# Recognition of Adenine Phosphoribosyltransferase by a Helical Minibinder

The target is adenine phosphoribosyltransferase from Kribbella, a purine salvage enzyme, and the sequence used may cover only one domain. Its site combines a largely nonpolar helix face, the edge of a strand, and loops bearing both charged and hydrophobic side chains.

Target sequence: MTPTVVLGPVSRGSLVGALTAAALGVGFVEMRKGASQATDSDRWVRRTTAPDYRDRHEVFGFRRDLVRAGDQVLMVDDWIDTGATARTARALVEDCGAHWIGAACIVDGLTDPRLRHDLPVRCLIDVRRL

The binder is an 80-residue protein with three helices.

Starting design: SSVEPLLALLVAAAFVVRPPVTVSPEVREAFRSFLRAVLKALREARRRGGSREEIKREFHQVVASYAPSLEYVKEVARRR

Folding the sequences together gives this model.
């Protein structure tokens, strides 16, 4: 499945995402933290991540008109660690009625092989094979 | 002449998403240089006994050194 949109989470992940979108010749959408604080909150889709071990939550979102039904969405990040960001991104993409392709990253730091398979995640470097 | 760090990251990202397309020798070498720098930094940090967070920090420093024009690329990629 060829992406029609690349989604990149702030802050460090949007670098690789924007580069991927440019390489593919498709649009780039930045998934922003603190989306509940956006001035035009009615124009945004938003989701809260599952809490991490420290019981922290992040609200991620983006402008809803940037991802449309019929889009094929790939999330790109520099390093995927727990997968919480990727699961949130998938939910947001599905909230838009778009198709989630999966996640790609430079370094895959996931410890859960089931999550790696289910997203799915593709990577250049598996941190466990260093 | 060298390929800009931004272009090197573009090639690396494209390789993650799908099989490589034909790229110029300069772009291919920039990708290999970037990947070698990442692998060298990560392996060195792991050999020193670095924690996951230390290894991740080293990684982010290498990525940052290769992408000084992030905002320009984001704007170009967002055009309609």

All structures and binding outcomes described here come from computation, and none has been measured. Each trial makes a swap in the binder and compares the result with the incumbent, the best design so far. A swap is carried forward only when it produces a new incumbent.

## The helical faces and their margins

Trial 1 makes the swap K56V in the binder's third helix, where Lys56 lies against target Trp79 and forms a salt bridge with target Asp81. The change is predicted to impair binding. Valine still meets the tryptophan but cannot pair with the aspartate, so the lost charge interaction is the likely cost.

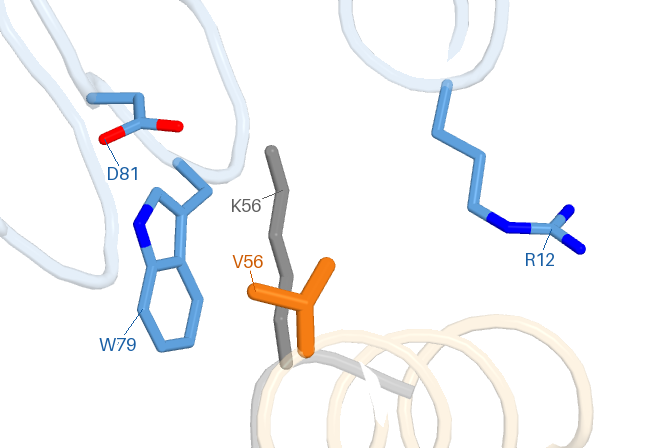
K56V is shown with the old side chain in gray, the new one in orange, and target Arg12, Trp79 and Asp81 in blue. Only one of the repeated predictions is pictured each time, with dashes for its possible hydrogen bonds; only those that persist from model to model count as bonds in the text.

In trial 2, L35R replaces a second-helix leucine that has no persistent contact with the target. Predicted affinity stays about the same. The arginine only grazes target Leu124 and Ile125, probably too lightly to matter.

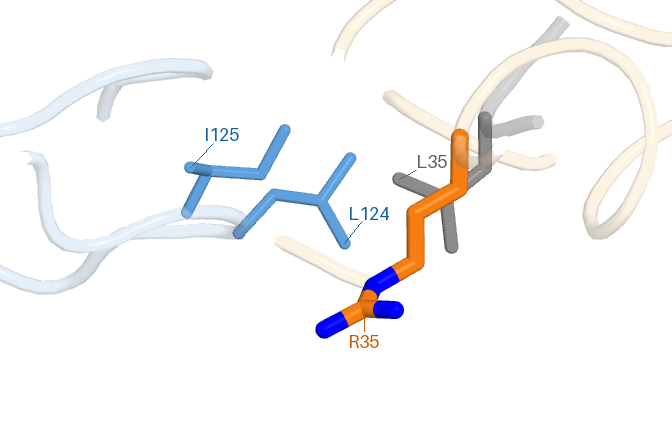
L35R is shown beside target Leu124 and Ile125.

Binder Ala13, in the first helix, rests on target Leu19 and Thr20, and trial 3 tests A13N. The swap is computed to be neutral. Asparagine holds no lasting contact, which suggests that the alanine's packing contributes little.

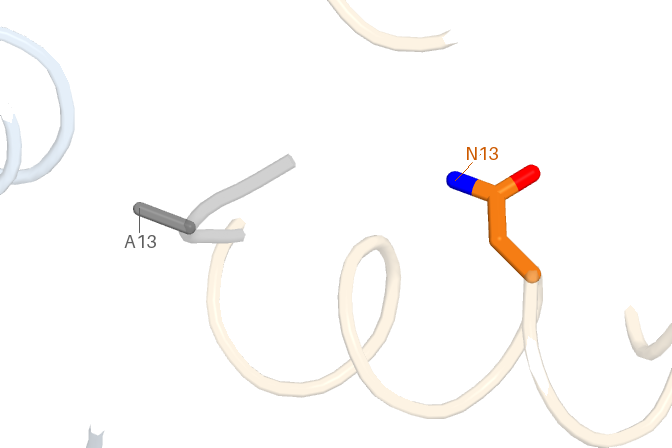
A13N is shown with the old binder overlaid on the new pose.

Trial 4, A67V, enlarges a third-helix alanine that touches target Leu15. The modelled interaction hardly changes. Valine meets the same leucine, and its extra bulk finds no new partner.

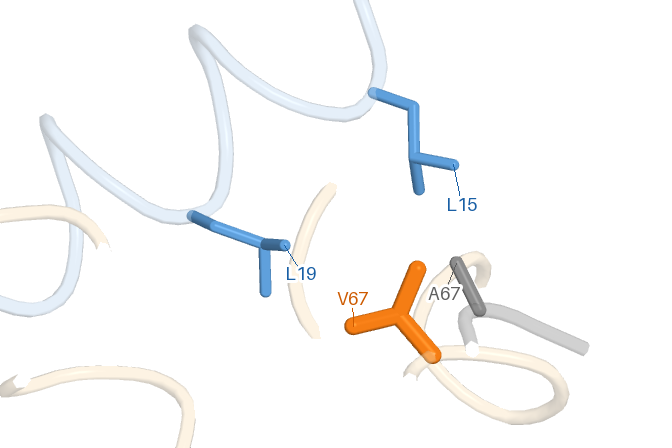
A67V is shown near target Leu15 and Leu19.

Trial 5 introduces A14M in the first helix, where the alanine just brushes target Ala23. Affinity is expected to remain similar. Despite its length, methionine settles on no target residue.

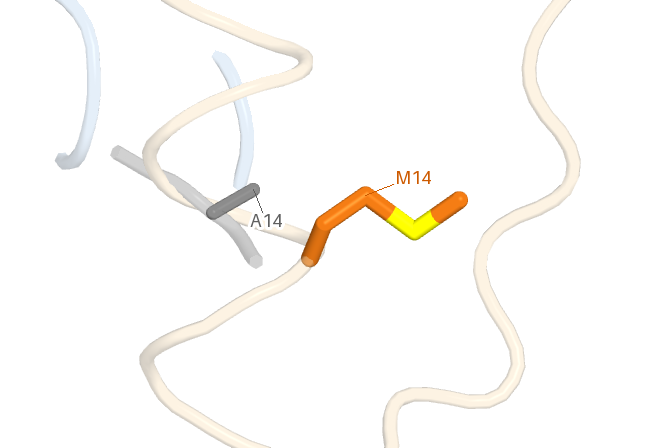
A14M is shown with the old binder superimposed on the new pose.

Binder Val63, in the third helix, is in marginal contact with target Leu15. Its swap in trial 6, V63Y, leaves predicted binding about level. Tyrosine hydrogen-bonds to the backbone of target Arg12 and packs against target Arg12, Leu15, Val16 and Asp78. Farther along the helix, however, binder Val73, Lys74 and Ala77 lose their respective contacts with target Ala18, Glu30 and Phe28. The gains and losses may cancel.

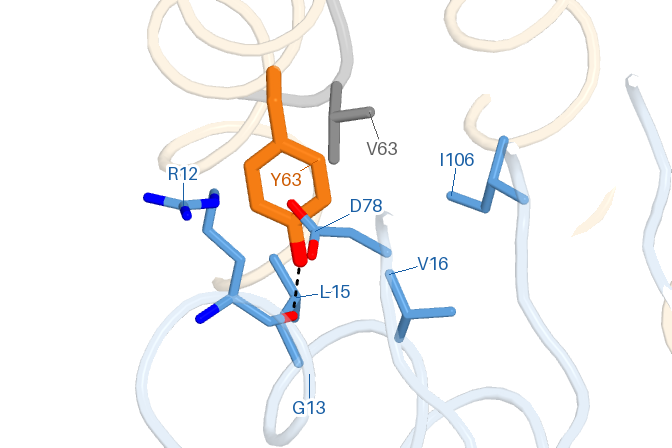
V63Y is shown among target Arg12, Leu15, Val16, Asp78 and Ile106.

Trial 7 makes R78Q in the binder's tail, where the arginine skims target Phe28 and Glu30. The computed effect is negligible. Glutamine lies against Phe28, and some packing appears elsewhere while binder Val73 leaves target Ala18, apparently an even exchange.

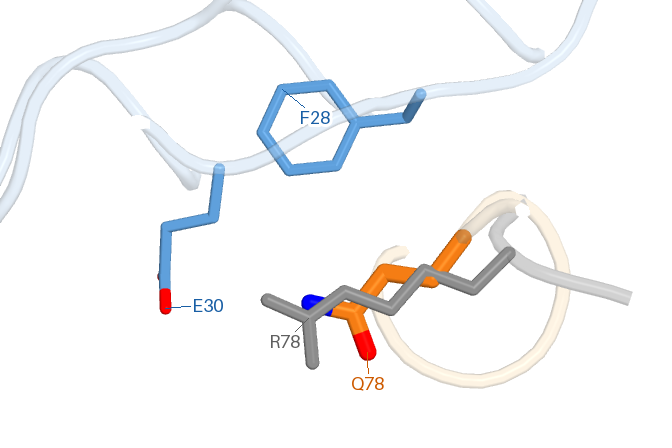
R78Q is shown with target Phe28 and Glu30.

In trial 8, L10Y alters a first-helix leucine seated on target Leu19, Ala22 and Ala23. Modelled binding holds steady. Tyrosine retains only a glancing contact with Ala23, and binder Val73 again leaves target Ala18, so this packing seems dispensable.

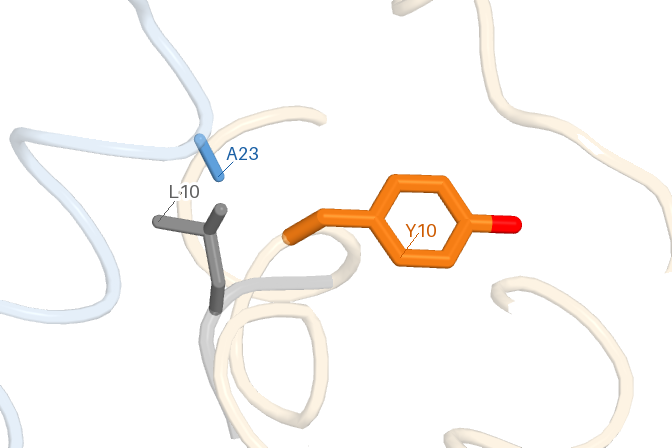
L10Y is shown near target Ala23, with the old binder overlaid on the new pose.

Trial 9 returns to binder Ala67, next to target Leu15, with A67I. No appreciable change in affinity is predicted. Isoleucine, like valine, reaches only that leucine, suggesting that added nonpolar bulk has little to gain here.

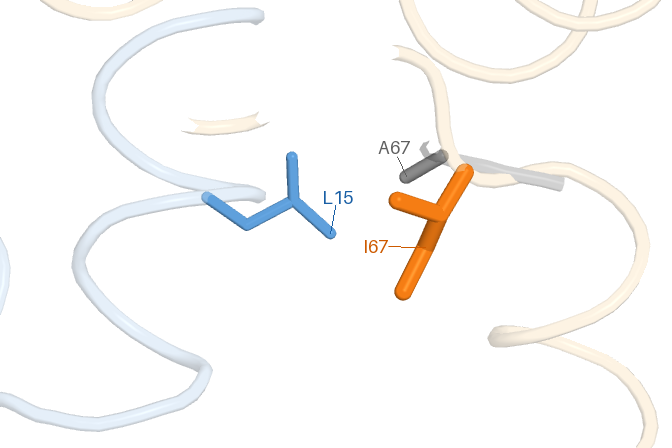
A67I is shown beside target Leu15.

## The patch around target Arg12, Asp78 and Asp81

Trial 10, K56L, replaces the lysine that contacts target Trp79 and pairs with target Asp81. The modelled interaction gets weaker. Leucine preserves the tryptophan contact, but a larger hydrophobe than valine apparently still cannot make up for the salt bridge.

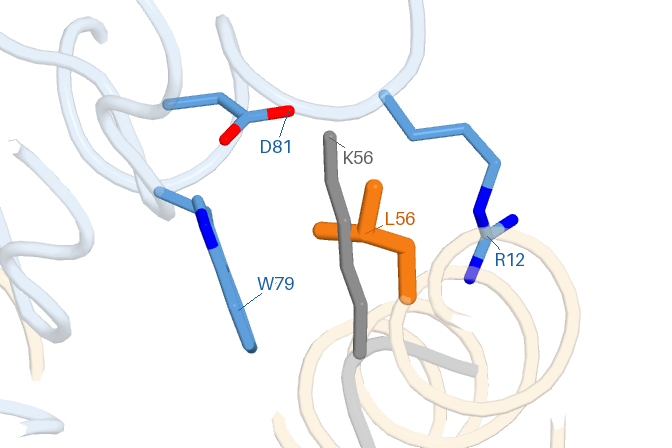
K56L is shown with target Arg12, Trp79 and Asp81.

One helical turn away, binder His60 leans on target Arg12 and hydrogen-bonds to both it and target Asp78. Trial 11 tests H60Q. The swap is expected to enhance affinity, and this design becomes the incumbent. Glutamine keeps the packing against Arg12 but shows neither hydrogen bond, so the contacts do not explain the gain.

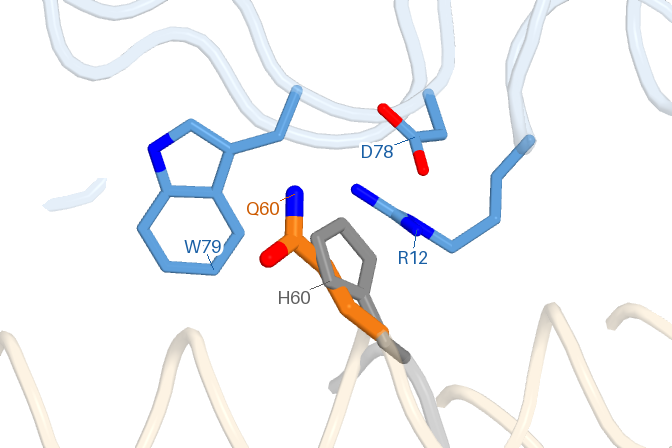
H60Q is shown with target Arg12, Asp78 and Trp79.

Trial 12 adds A64D at a third-helix alanine that also touches target Arg12. This is computed to be favorable, making H60Q+A64D the incumbent. Aspartate forms a salt bridge with the arginine. In addition, binder Gln60 gains a hydrogen bond to target Asp78, and binder Arg80 a backbone hydrogen bond to target Arg68. Offering a carboxylate to the positive guanidinium group is the likely benefit, and it may also help seat the helix.

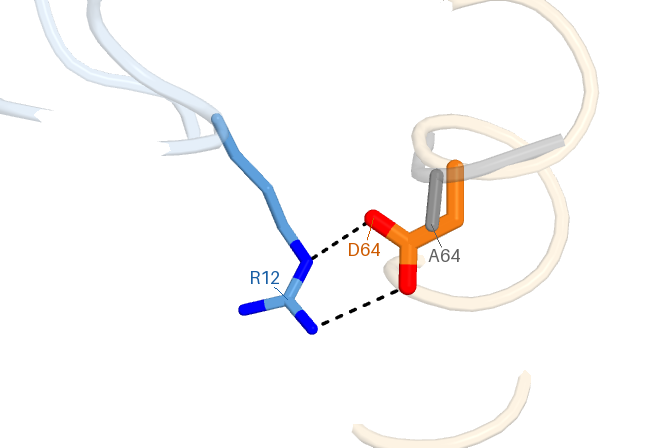
A64D is shown beside target Arg12.

## The strand edge and the hydrophobic flank

Binder Ala77 touches target Ala22 and shares a backbone hydrogen bond with target Phe28. With A77V, trial 13 is predicted to bind about as well as the incumbent. Valine keeps these contacts and adds packing against target Ala18, Ala21 and Phe28. Binder Arg79 gains packing against target Leu66, but binder Arg80 loses its bond to target Arg68, perhaps offsetting the closer fit.

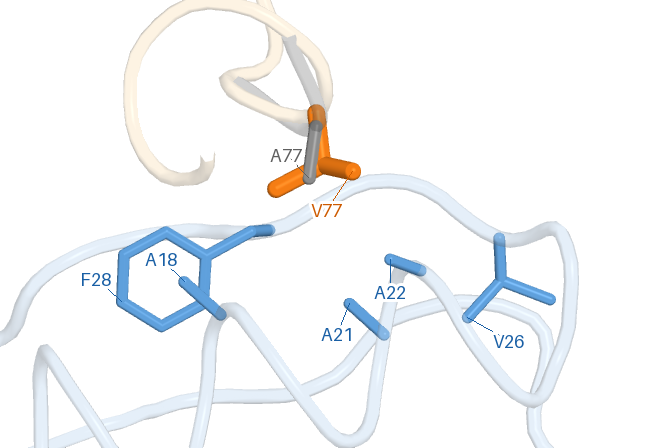
A77V is shown among target Ala18, Ala21, Ala22, Val26 and Phe28.

Trial 14 makes L39R in the second helix, where leucine rests against target Ile125. The swap is expected to reduce affinity sharply. Arginine still reaches Ile125, but the pose shifts: binder Val23 and Phe31 leave target Ala23, and binder Phe34 leaves target Leu19, while the first helix picks up contacts. A charged group is probably hard to accommodate on this nonpolar spot.

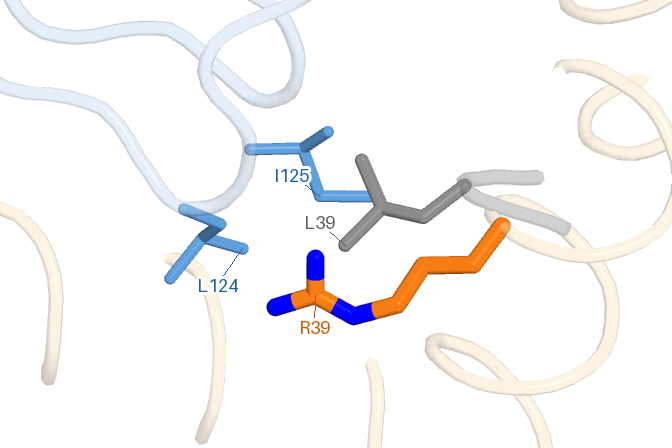
L39R is shown near target Leu124 and Ile125, with the old binder overlaid on the new pose.

Trial 15, R79L, concerns the tail. Binder Arg79 lies across target Val5, Gly27 and Val29, hydrogen-bonds to the backbones of target Phe28 and Leu66, and forms a salt bridge with target Asp71, though the like-charged target Arg68 is close. The swap is computed to be unfavorable. Leucine touches only Phe28, and the binder moves. The arginine's reach and polar bonds plausibly hold the tail in place.

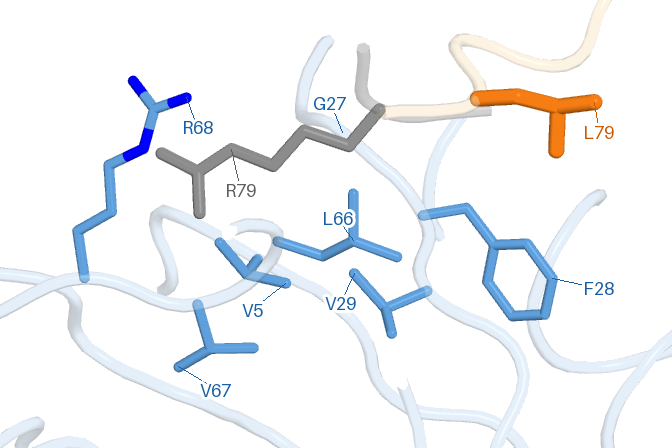
R79L is shown with target Val5, Gly27, Phe28, Val29, Leu66 and Arg68.

## The second helix and the outlying polar contacts

In the incumbent, binder Phe31 covers target Leu19, Thr20 and Ala23, a surface that the first helix occupies in the starting design. Trial 16 tests F31L, and predicted binding is essentially unaltered. Leucine retains only Leu19, implying that the ring's wider coverage is not required.

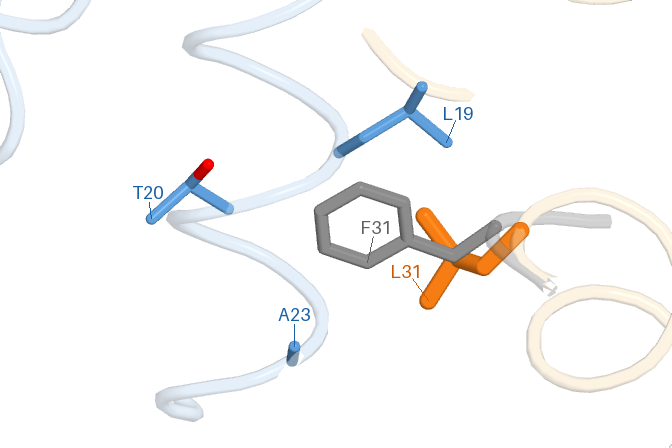
F31L is shown with target Leu19, Thr20 and Ala23.

Trial 17 applies R79M to the arginine that spans the target's strand edge and pairs with target Asp71. Binding is predicted to be impaired. Methionine contacts only target Phe28, and the pose shifts. A long, flexible side chain seems insufficient without the guanidinium group.

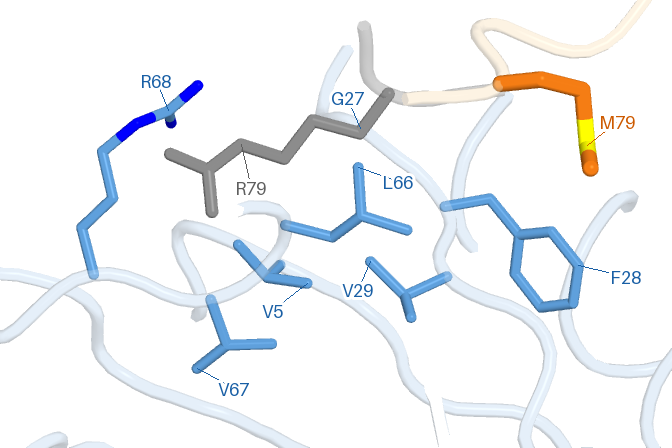
R79M is shown with target Val5, Gly27, Phe28, Val29, Leu66 and Arg68.

In trial 18, K56N puts an amide in place of the lysine that engages target Trp79 and Asp81. The modelled interaction weakens. Asparagine stays against Trp79 without the salt bridge, while binder Leu42 and Gln60 lose their contacts with target Val107 and Asp78, respectively. Polarity alone appears no substitute for a positive charge on a long side chain.

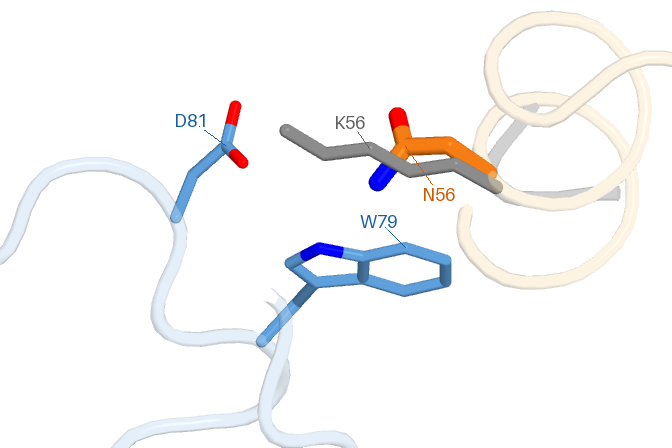
K56N is shown beside target Trp79 and Asp81.

Trial 19 makes F34L at a second-helix phenylalanine nestled against target Val16, Leu19 and Ile106. Expected affinity is little changed. Leucine only skims Val16 and Leu19. Binder Asp64 adds packing against target Arg12, while the same Leu42 and Gln60 contacts lapse as with K56N. That these losses are tolerated here points to the missing salt bridge as the cost of K56N.

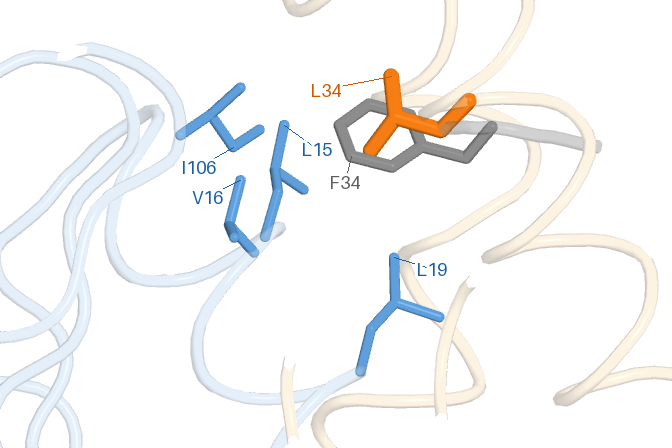
F34L is shown with target Leu15, Val16, Leu19 and Ile106.

## The interface as a whole

The best design overall carries H60Q+A64D and is predicted to bind far better than the starting design, with a confidently modelled interface.

Final design: SSVEPLLALLVAAAFVVRPPVTVSPEVREAFRSFLRAVLKALREARRRGGSREEIKREFQQVVDSYAPSLEYVKEVARRR

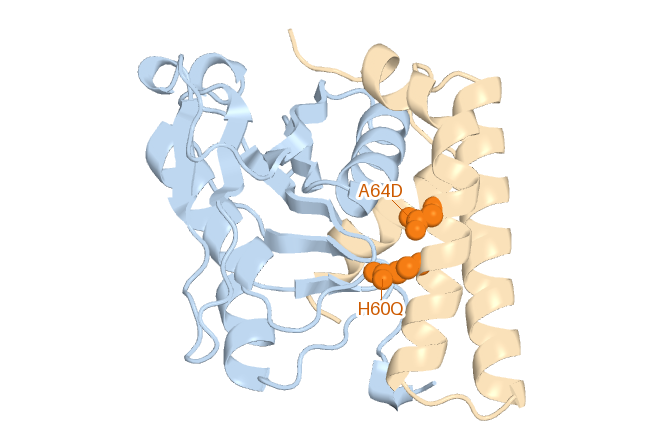
The final complex is shown with the target in pale blue, the binder in pale orange, and the H60Q+A64D side chains as orange spheres.

The predictions favor a third helix that complements the target's charged patch: lysine at binder position 56 for target Asp81, glutamine at 60 beside target Arg12 and Asp78, and aspartate at 64 for target Arg12. They also favor arginine at binder position 79, reaching along the strand edge to target Asp71, and a nonpolar leucine at 39 against target Ile125. Binder Arg52, Phe59, Leu70 and Lys74 contact the target in both the starting and final models, but their importance is untested.

The changes to avoid, on these predictions, are removing the positive charge at binder position 56 or 79 and placing arginine at 39. Leucine is tolerated in place of phenylalanine at either 31 or 34, while the tested first-helix swaps and extra bulk at 63, 67 or 77 bring no computed benefit. Across these trials, modelled affinity responds more to well-placed charged and polar groups than to additional nonpolar contact.